# Designing a minibinder for a phage peptidase M15A domain protein

A tyrosine on the target's last helix stands out at this site, touched by two helices of the starting 71-residue minibinder. The target is the Peptidase M15A C-terminal domain-containing protein from unclassified Caudoviricetes. Every structure and binding verdict here comes from computation, not experiment.

Target sequence: MKASELQPWPENMQPHEWPKGTLDCMNAALFTRIVFPTRKAAGVAMWPSSLYGAHVRPDGNSRHSTKGGTRLSDATDMHVKSHRDMILVFNALQANKEVGGIGLYFDTNTPMIHMDNRSQRIMWLRVEGEYIYAHKDQVRFYKELGKVLEG

Starting design: DSDDREAPVVNIFINEAKKWIDTASIDQLESMLEVAEYFIERVKNKKLKKELKKVRKELKKKIKEKEKELK

Predicted complex (target, then binder):
Amino acid sequence: MKASELQPWPENMQPHEWPKGTLDCMNAALFTRIVFPTRKAAGVAMWPSSLYGAHVRPDGNSRHSTKGGTRLSDATDMHVKSHRDMILVFNALQANKEVGGIGLYFDTNTPMIHMDNRSQRIMWLRVEGEYIYAHKDQVRFYKELGKVLEG
Amino acid sequence: DSDDREAPVVNIFINEAKKWIDTASIDQLESMLEVAEYFIERVKNKKLKKELKKVRKELKKKIKEKEKELK
Repeated sequence: MKASELQPWPENMQPHEWPKGTLDCMNAALFTRIVFPTRKAAGVAMWPSSLYGAHVRPDGNSRHSTKGGTRLSDATDMHVKSHRDMILVFNALQANKEVGGIGLYFDTNTPMIHMDNRSQRIMWLRVEGEYIYAHKDQVRFYKELGKVLEG
Repeated sequence: DSDDREAPVVNIFINEAKKWIDTASIDQLESMLEVAEYFIERVKNKKLKKELKKVRKELKKKIKEKEKELK
């Protein structure tokens, strides 16, 4: 089922916010099981990236990929107003068993969060272009995350 | 006065530690212990610090259990 076929949408989130054509290539289950519940649980403004590739890519191994049209995208990148709000969204995603990948982007002009439904939980940060994965570098991951408390 | 950002940040760690403590390798448990010590030293909220100390105790106990299994 495509995300473009979903009804109803939450009052605070509307289909036209996603780049044109992306919802036709995205899985409805991503929205009903992850995006909508996350917005509700986090209680802060959360809106999609304006970039088409933040939601749909034609190929590659990314969960954003449609693999040349053989599948729907299972991932979306969302913006929040601040690093604090990003952490609140992360808490909501972490609490949701349907969520697989969670990525926090500290080095974008507007803080950005990747969310997907892959089968295994994987969490990462991107800081000054560098990816830090919780399962590969746990101490560094949490120390970087803790820097939010300093600013 | 208290930094209300502390709970959301610290809870990310606590939730992950609780999820994985029973299945984590010794190396992963040692890393969790280092993270717990890092937050214990820096967190001002007394309630969160107490929770972190509880997690630290559980991690130390689990490490001892895993070390016995290797012998």

Each candidate alters the working design, meaning the best binder so far. All substitutions are in the binder, and residues numbered 84 or higher belong to the target.

## 1. S2R+V9L

On helix 1, S2 has no lasting contact, while V9 rests against target I87, L145 and L149. Basically, S2R+V9L pushes predicted binding sharply upward, and both substitutions are kept. R2 hydrogen-bonds to the L149 backbone. L9 has the same partners as valine and probably fills their hydrophobic patch better, though either change could drive the gain.

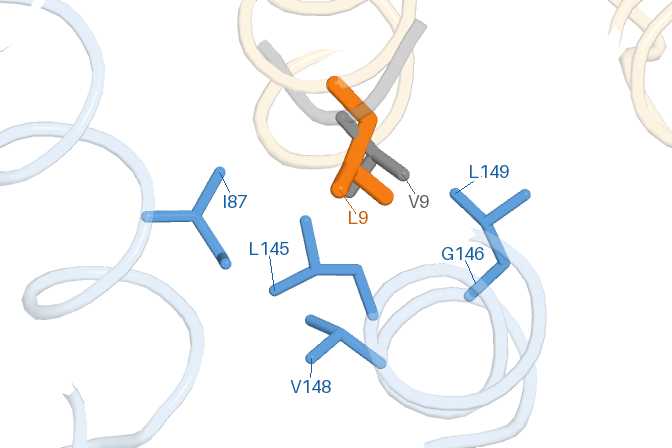
V9L beside target I87, L145 and L149, with the old side chain gray, the new one orange and target residues blue. Throughout, dashed lines are the polar contacts of just the one model drawn; some don't hold up in repeat predictions, and the text doesn't count them.

## 2. D4S+L9K

D4 forms a salt bridge with target R84, and L9 occupies the hydrophobic patch. The computed binding outcome, compared with the working design, is a large loss. No reliable pose emerges. Burying a charged lysine is a plausible cause, perhaps compounded by removing the salt bridge.

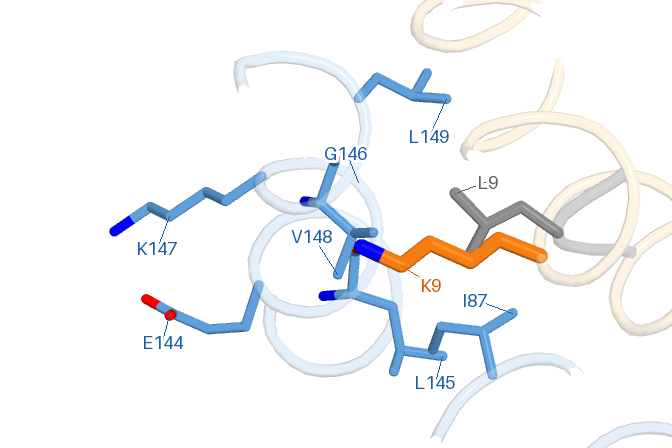
L9K laid onto the earlier design's pose, near target I87, L145 and L149.

## 3. N15D+E16D

N15 and E16 both hydrogen-bond to target Q94, and E16 also touches M123. The predicted verdict on this candidate: destabilizing for binding. D15 only grazes N91 and Q94, while D16 bonds to Y142 instead. Giving up the side-chain bonds to Q94 may outweigh that new contact.

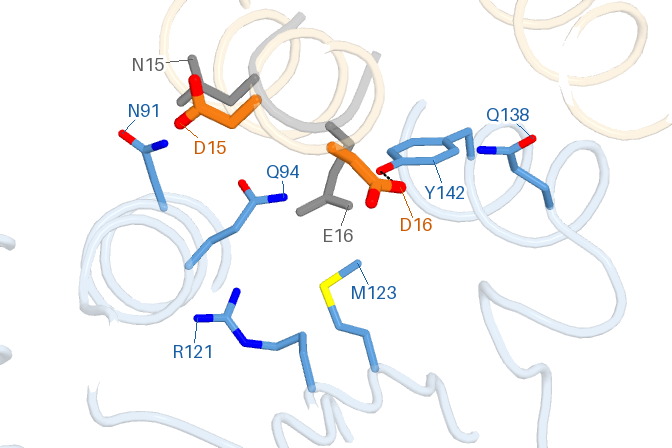
N15D+E16D with target N91, Q94, M123 and Y142.

## 4. Q28N+E30K

On helix 2, Q28 hydrogen-bonds through its backbone to target Q138, and E30 has no regular partner. Basically, Q28N+E30K moves modelled binding upward and joins the working design. N28 now bonds to Q138 through its side chain, suggesting that the shorter amide fits well. K30 stays off the interface, so contacts cannot explain any contribution it makes.

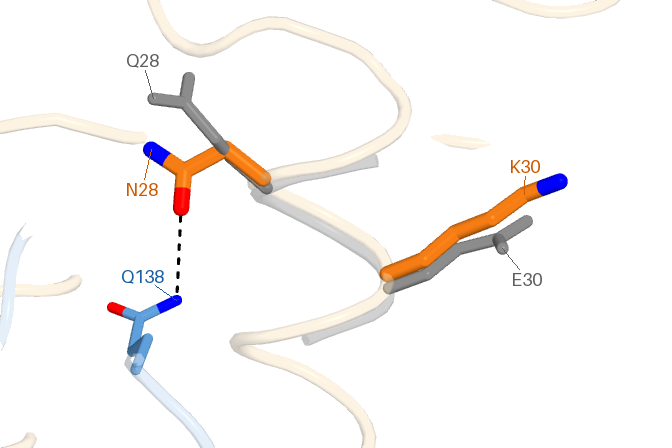
Q28N+E30K shown with target Q138.

## 5. F13V+N28T

F13 lies against target Y142, and N28 bonds to Q138. Against the working design, the predicted outcome is a loss. V13 and T28 only brush those partners. Valine probably lacks the ring's reach and threonine the geometry for the bond, but their effects cannot be separated.

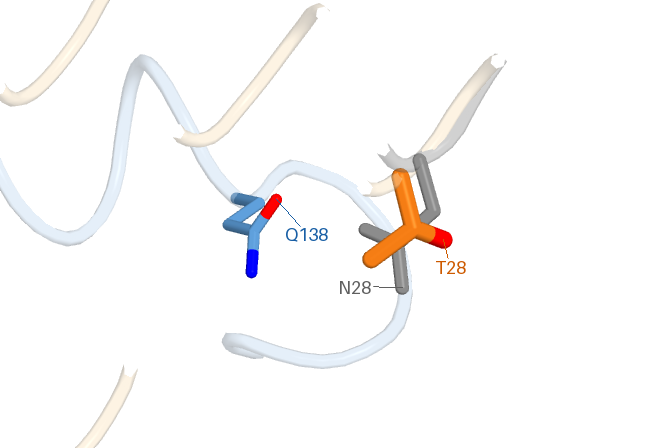
N28T beside target Q138.

## 6. R2Q+S31Q

R2 bonds to the target's L149 backbone, while S31 skims Q138 and V139. Computed verdict: strongly destabilizing for binding. Q31 gains packing and a bond to the Q138 backbone, but Q2 disengages, and the N15–Q94 and N28–Q138 bonds disappear. Those losses apparently exceed what the longer side chain adds.

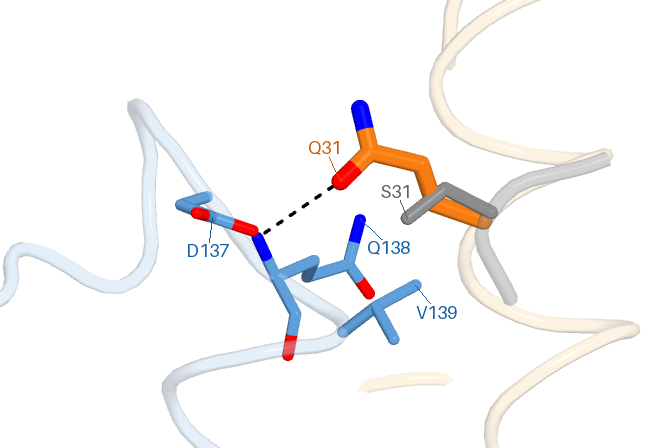
S31Q near target D137, Q138 and V139.

## 7. P8A+E16N

P8 contacts target I87, L88 and N91, and E16 reaches Q94 and M123. Basically, P8A+E16N pushes expected binding upward, and the pair is carried forward. A8 retains I87 and N91, while N16 makes only glancing contacts. Elsewhere, D1 gains a salt bridge to R84, L9 reaches V148 and Y38 meets G146. Replacing proline, which lacks a backbone amide hydrogen, may let helix 1 settle better, although E16N could also contribute.

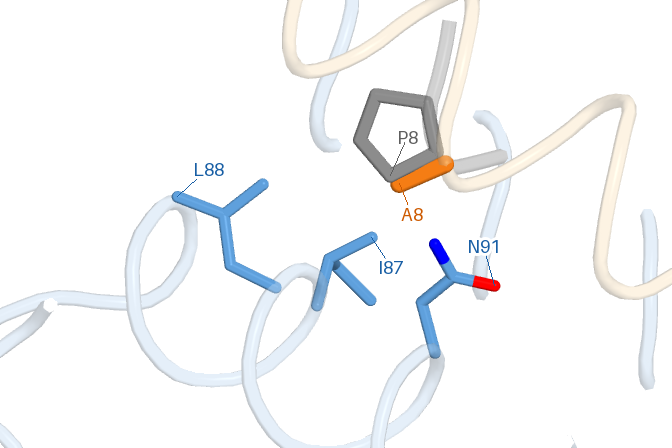
P8A beside target I87, L88 and N91.

## 8. N28S+S31D

N28 bonds to target Q138, and S31 lightly touches Q138 and V139. Relative to the working design, the modelled binding outcome is a wash, so neither substitution is adopted. S28 preserves the bond and D31 settles against both residues, while V35 loses Q138. A small polar residue seems sufficient at 28 if the bond survives.

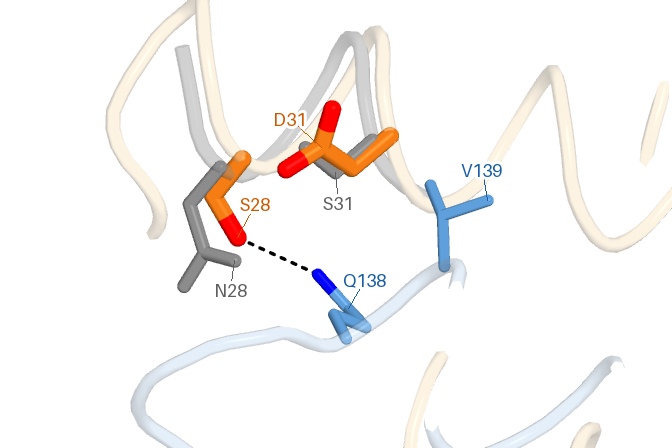
N28S+S31D with target Q138 and V139.

## 9. L9V+V35I

L9 spans target I87, L145, V148 and L149, while V35 sits against Q138, V139 and Y142. The predicted verdict is strong destabilization of binding. I35 keeps the same partners, but V9 retains only L145, and the N11–N91 and N28–Q138 bonds vanish. An underfilled patch is the likeliest explanation, consistent with candidate 1.

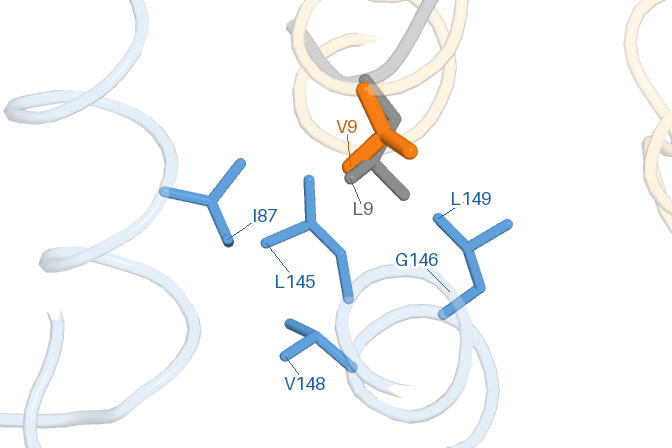
L9V among target I87, L145, V148 and L149.

## 10. F13L+Y38W

F13 touches target Y142, while Y38 covers K143 and G146 and bonds to the K143 backbone. Basically, F13L+Y38W leaves predicted binding about where it is, and the working design stands. Both replacements keep their packing partners, though W38 lacks the bond. These positions appear to tolerate some other bulky side chains.

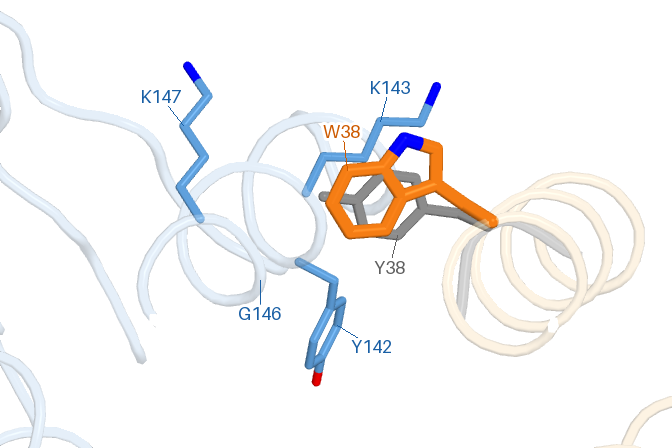
Y38W near target Y142, K143 and G146.

## 11. E34I+Y38F

E34 touches target V139 and forms a salt bridge with K143, whose backbone bonds to Y38. Set against the working design, the computed outcome is a large loss. Packing persists, but both polar links to K143 are gone. Since candidate 10 sheds the backbone bond without evident cost, the salt bridge is the stronger suspect.

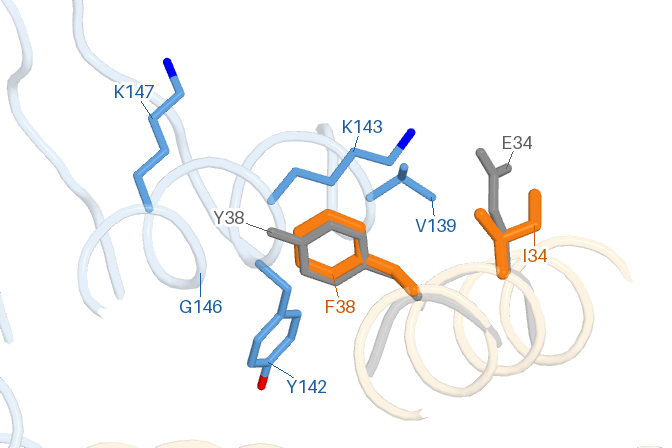
E34I+Y38F with target V139, K143 and G146.

## 12. S31G+V35E

S31 grazes target Q138 and V139, and V35 nestles between these and Y142. Modelled verdict: severely destabilizing for binding. The binder cannot be placed with confidence. Glutamate probably brings charge into a nonpolar contact, and glycine may loosen helix 2.

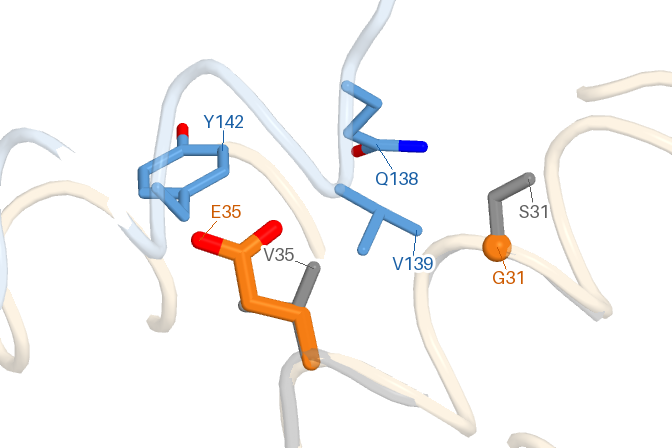
S31G+V35E laid onto the earlier design's pose, beside target Q138, V139 and Y142.

## 13. E6Q+L9Y

E6 leans on target L149, part of the patch that L9 fills. Basically, E6Q+L9Y drives predicted binding steeply downward. The pose is too uncertain to assign contacts, but tyrosine may be too bulky for the space that leucine occupies.

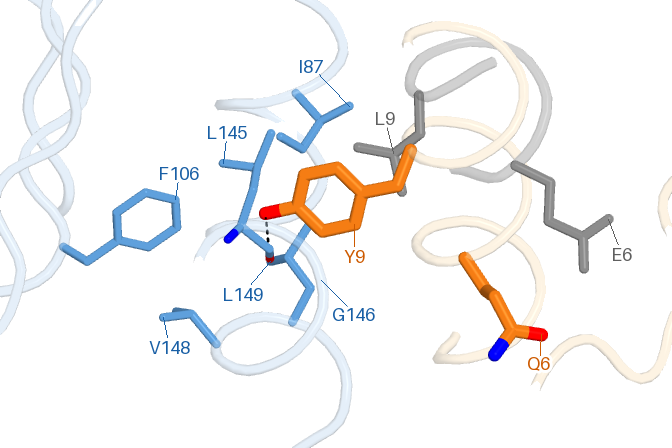
E6Q+L9Y near target I87, F106, L145 and L149.

## 14. I12T+Y38E

I12 rests on target F90, N91 and Q94, and Y38 on K143 and G146. Compared with the working design, the expected binding outcome is a heavy loss. No dependable arrangement is found. Both substitutions trade nonpolar surface for polarity, which plausibly weakens the grip of both helices.

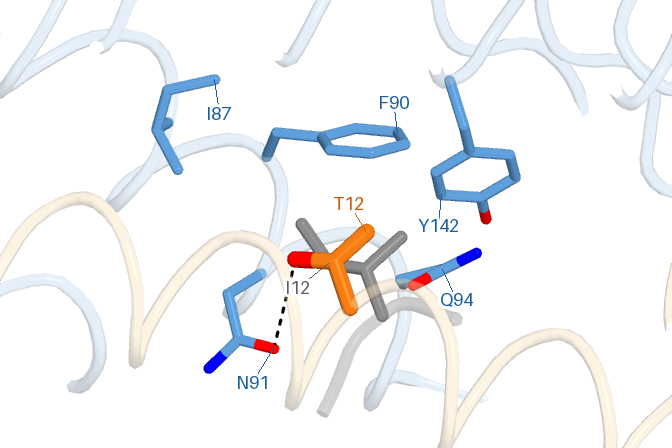
I12T beside target F90, N91 and Q94.

## 15. E6D+I12S

E6 contacts target L149, while I12 covers F90 and its neighbors. The computed verdict here: strongly destabilizing for binding. The pose is again unresolved. Serine is probably too small and polar to replace isoleucine, echoing candidate 14, though neither candidate isolates position 12.

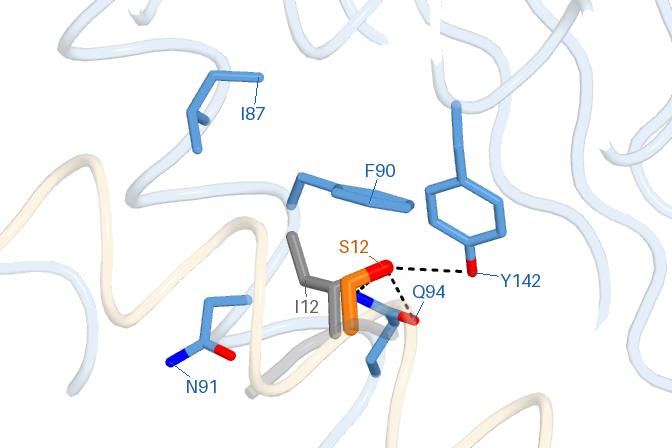
I12S with target F90, N91 and Q94.

## 16. R5L+Y38H

R5 lies along target R84 and bonds to the V148 backbone, while Y38 engages K143 and G146. Basically, R5L+Y38H moves predicted binding neither way and is not retained. L5 touches R84, I87, V148 and L149, whereas H38 keeps only its K143 packing. The new hydrophobic contacts may offset the lost bonds and the reduced packing by E6, A8 and L9.

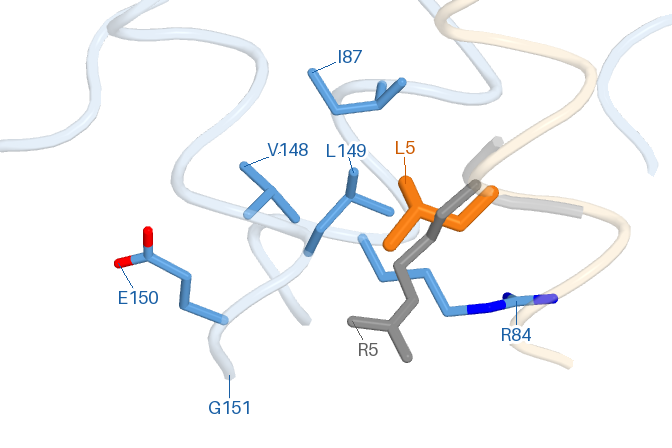
R5L among target R84, I87, V148 and L149.

## 17. L9H+F13M

L9 fills the target's hydrophobic patch, and F13 meets Y142. With the working design as reference, the predicted binding outcome is a large loss. No trustworthy pose results. Polar histidine likely suits the patch poorly, although methionine may share responsibility.

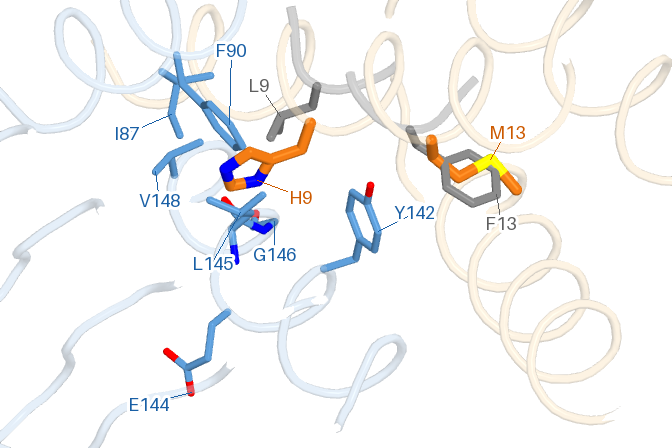
L9H+F13M laid onto the earlier design's pose, near target I87, F90, Y142 and L145.

## The resulting design

Candidate 7 is the best overall, with predicted binding far better than the start and a confidently modelled interface. It carries S2R+P8A+V9L+E16N+Q28N+E30K.

Final sequence: DRDDREAALVNIFINNAKKWIDTASIDNLKSMLEVAEYFIERVKNKKLKKELKKVRKELKKKIKEKEKELK

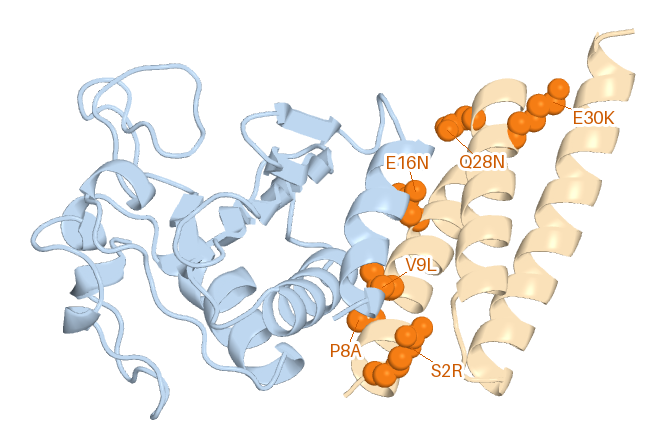
The whole final complex, with the target pale blue, the binder pale orange and side chains that differ from the start as orange spheres.

## What this target wants

Because substitutions come in pairs, preferences at single positions are inferences. The predictions favor a nonpolar core on the binder: leucine at 9 against target I87, L145, V148 and L149, isoleucine at 12 against F90, and a sizeable hydrophobic residue at 13 plus valine at 35 against Y142. Position 38 appears to suit an aromatic ring, and position 8 alanine.

Around that core, they favor polar partners: binder acids at 1 and 4 for target R84, glutamate at 34 for K143, arginine at 2 for the L149 backbone, and asparagines at 11, 15 and 28 for N91, Q94 and Q138. Serine also seems acceptable at 28.

The predictions argue against smaller, charged or aromatic residues at 9, small polar residues at 12, glutamate at 35 or 38, and giving up the salt bridge to target K143.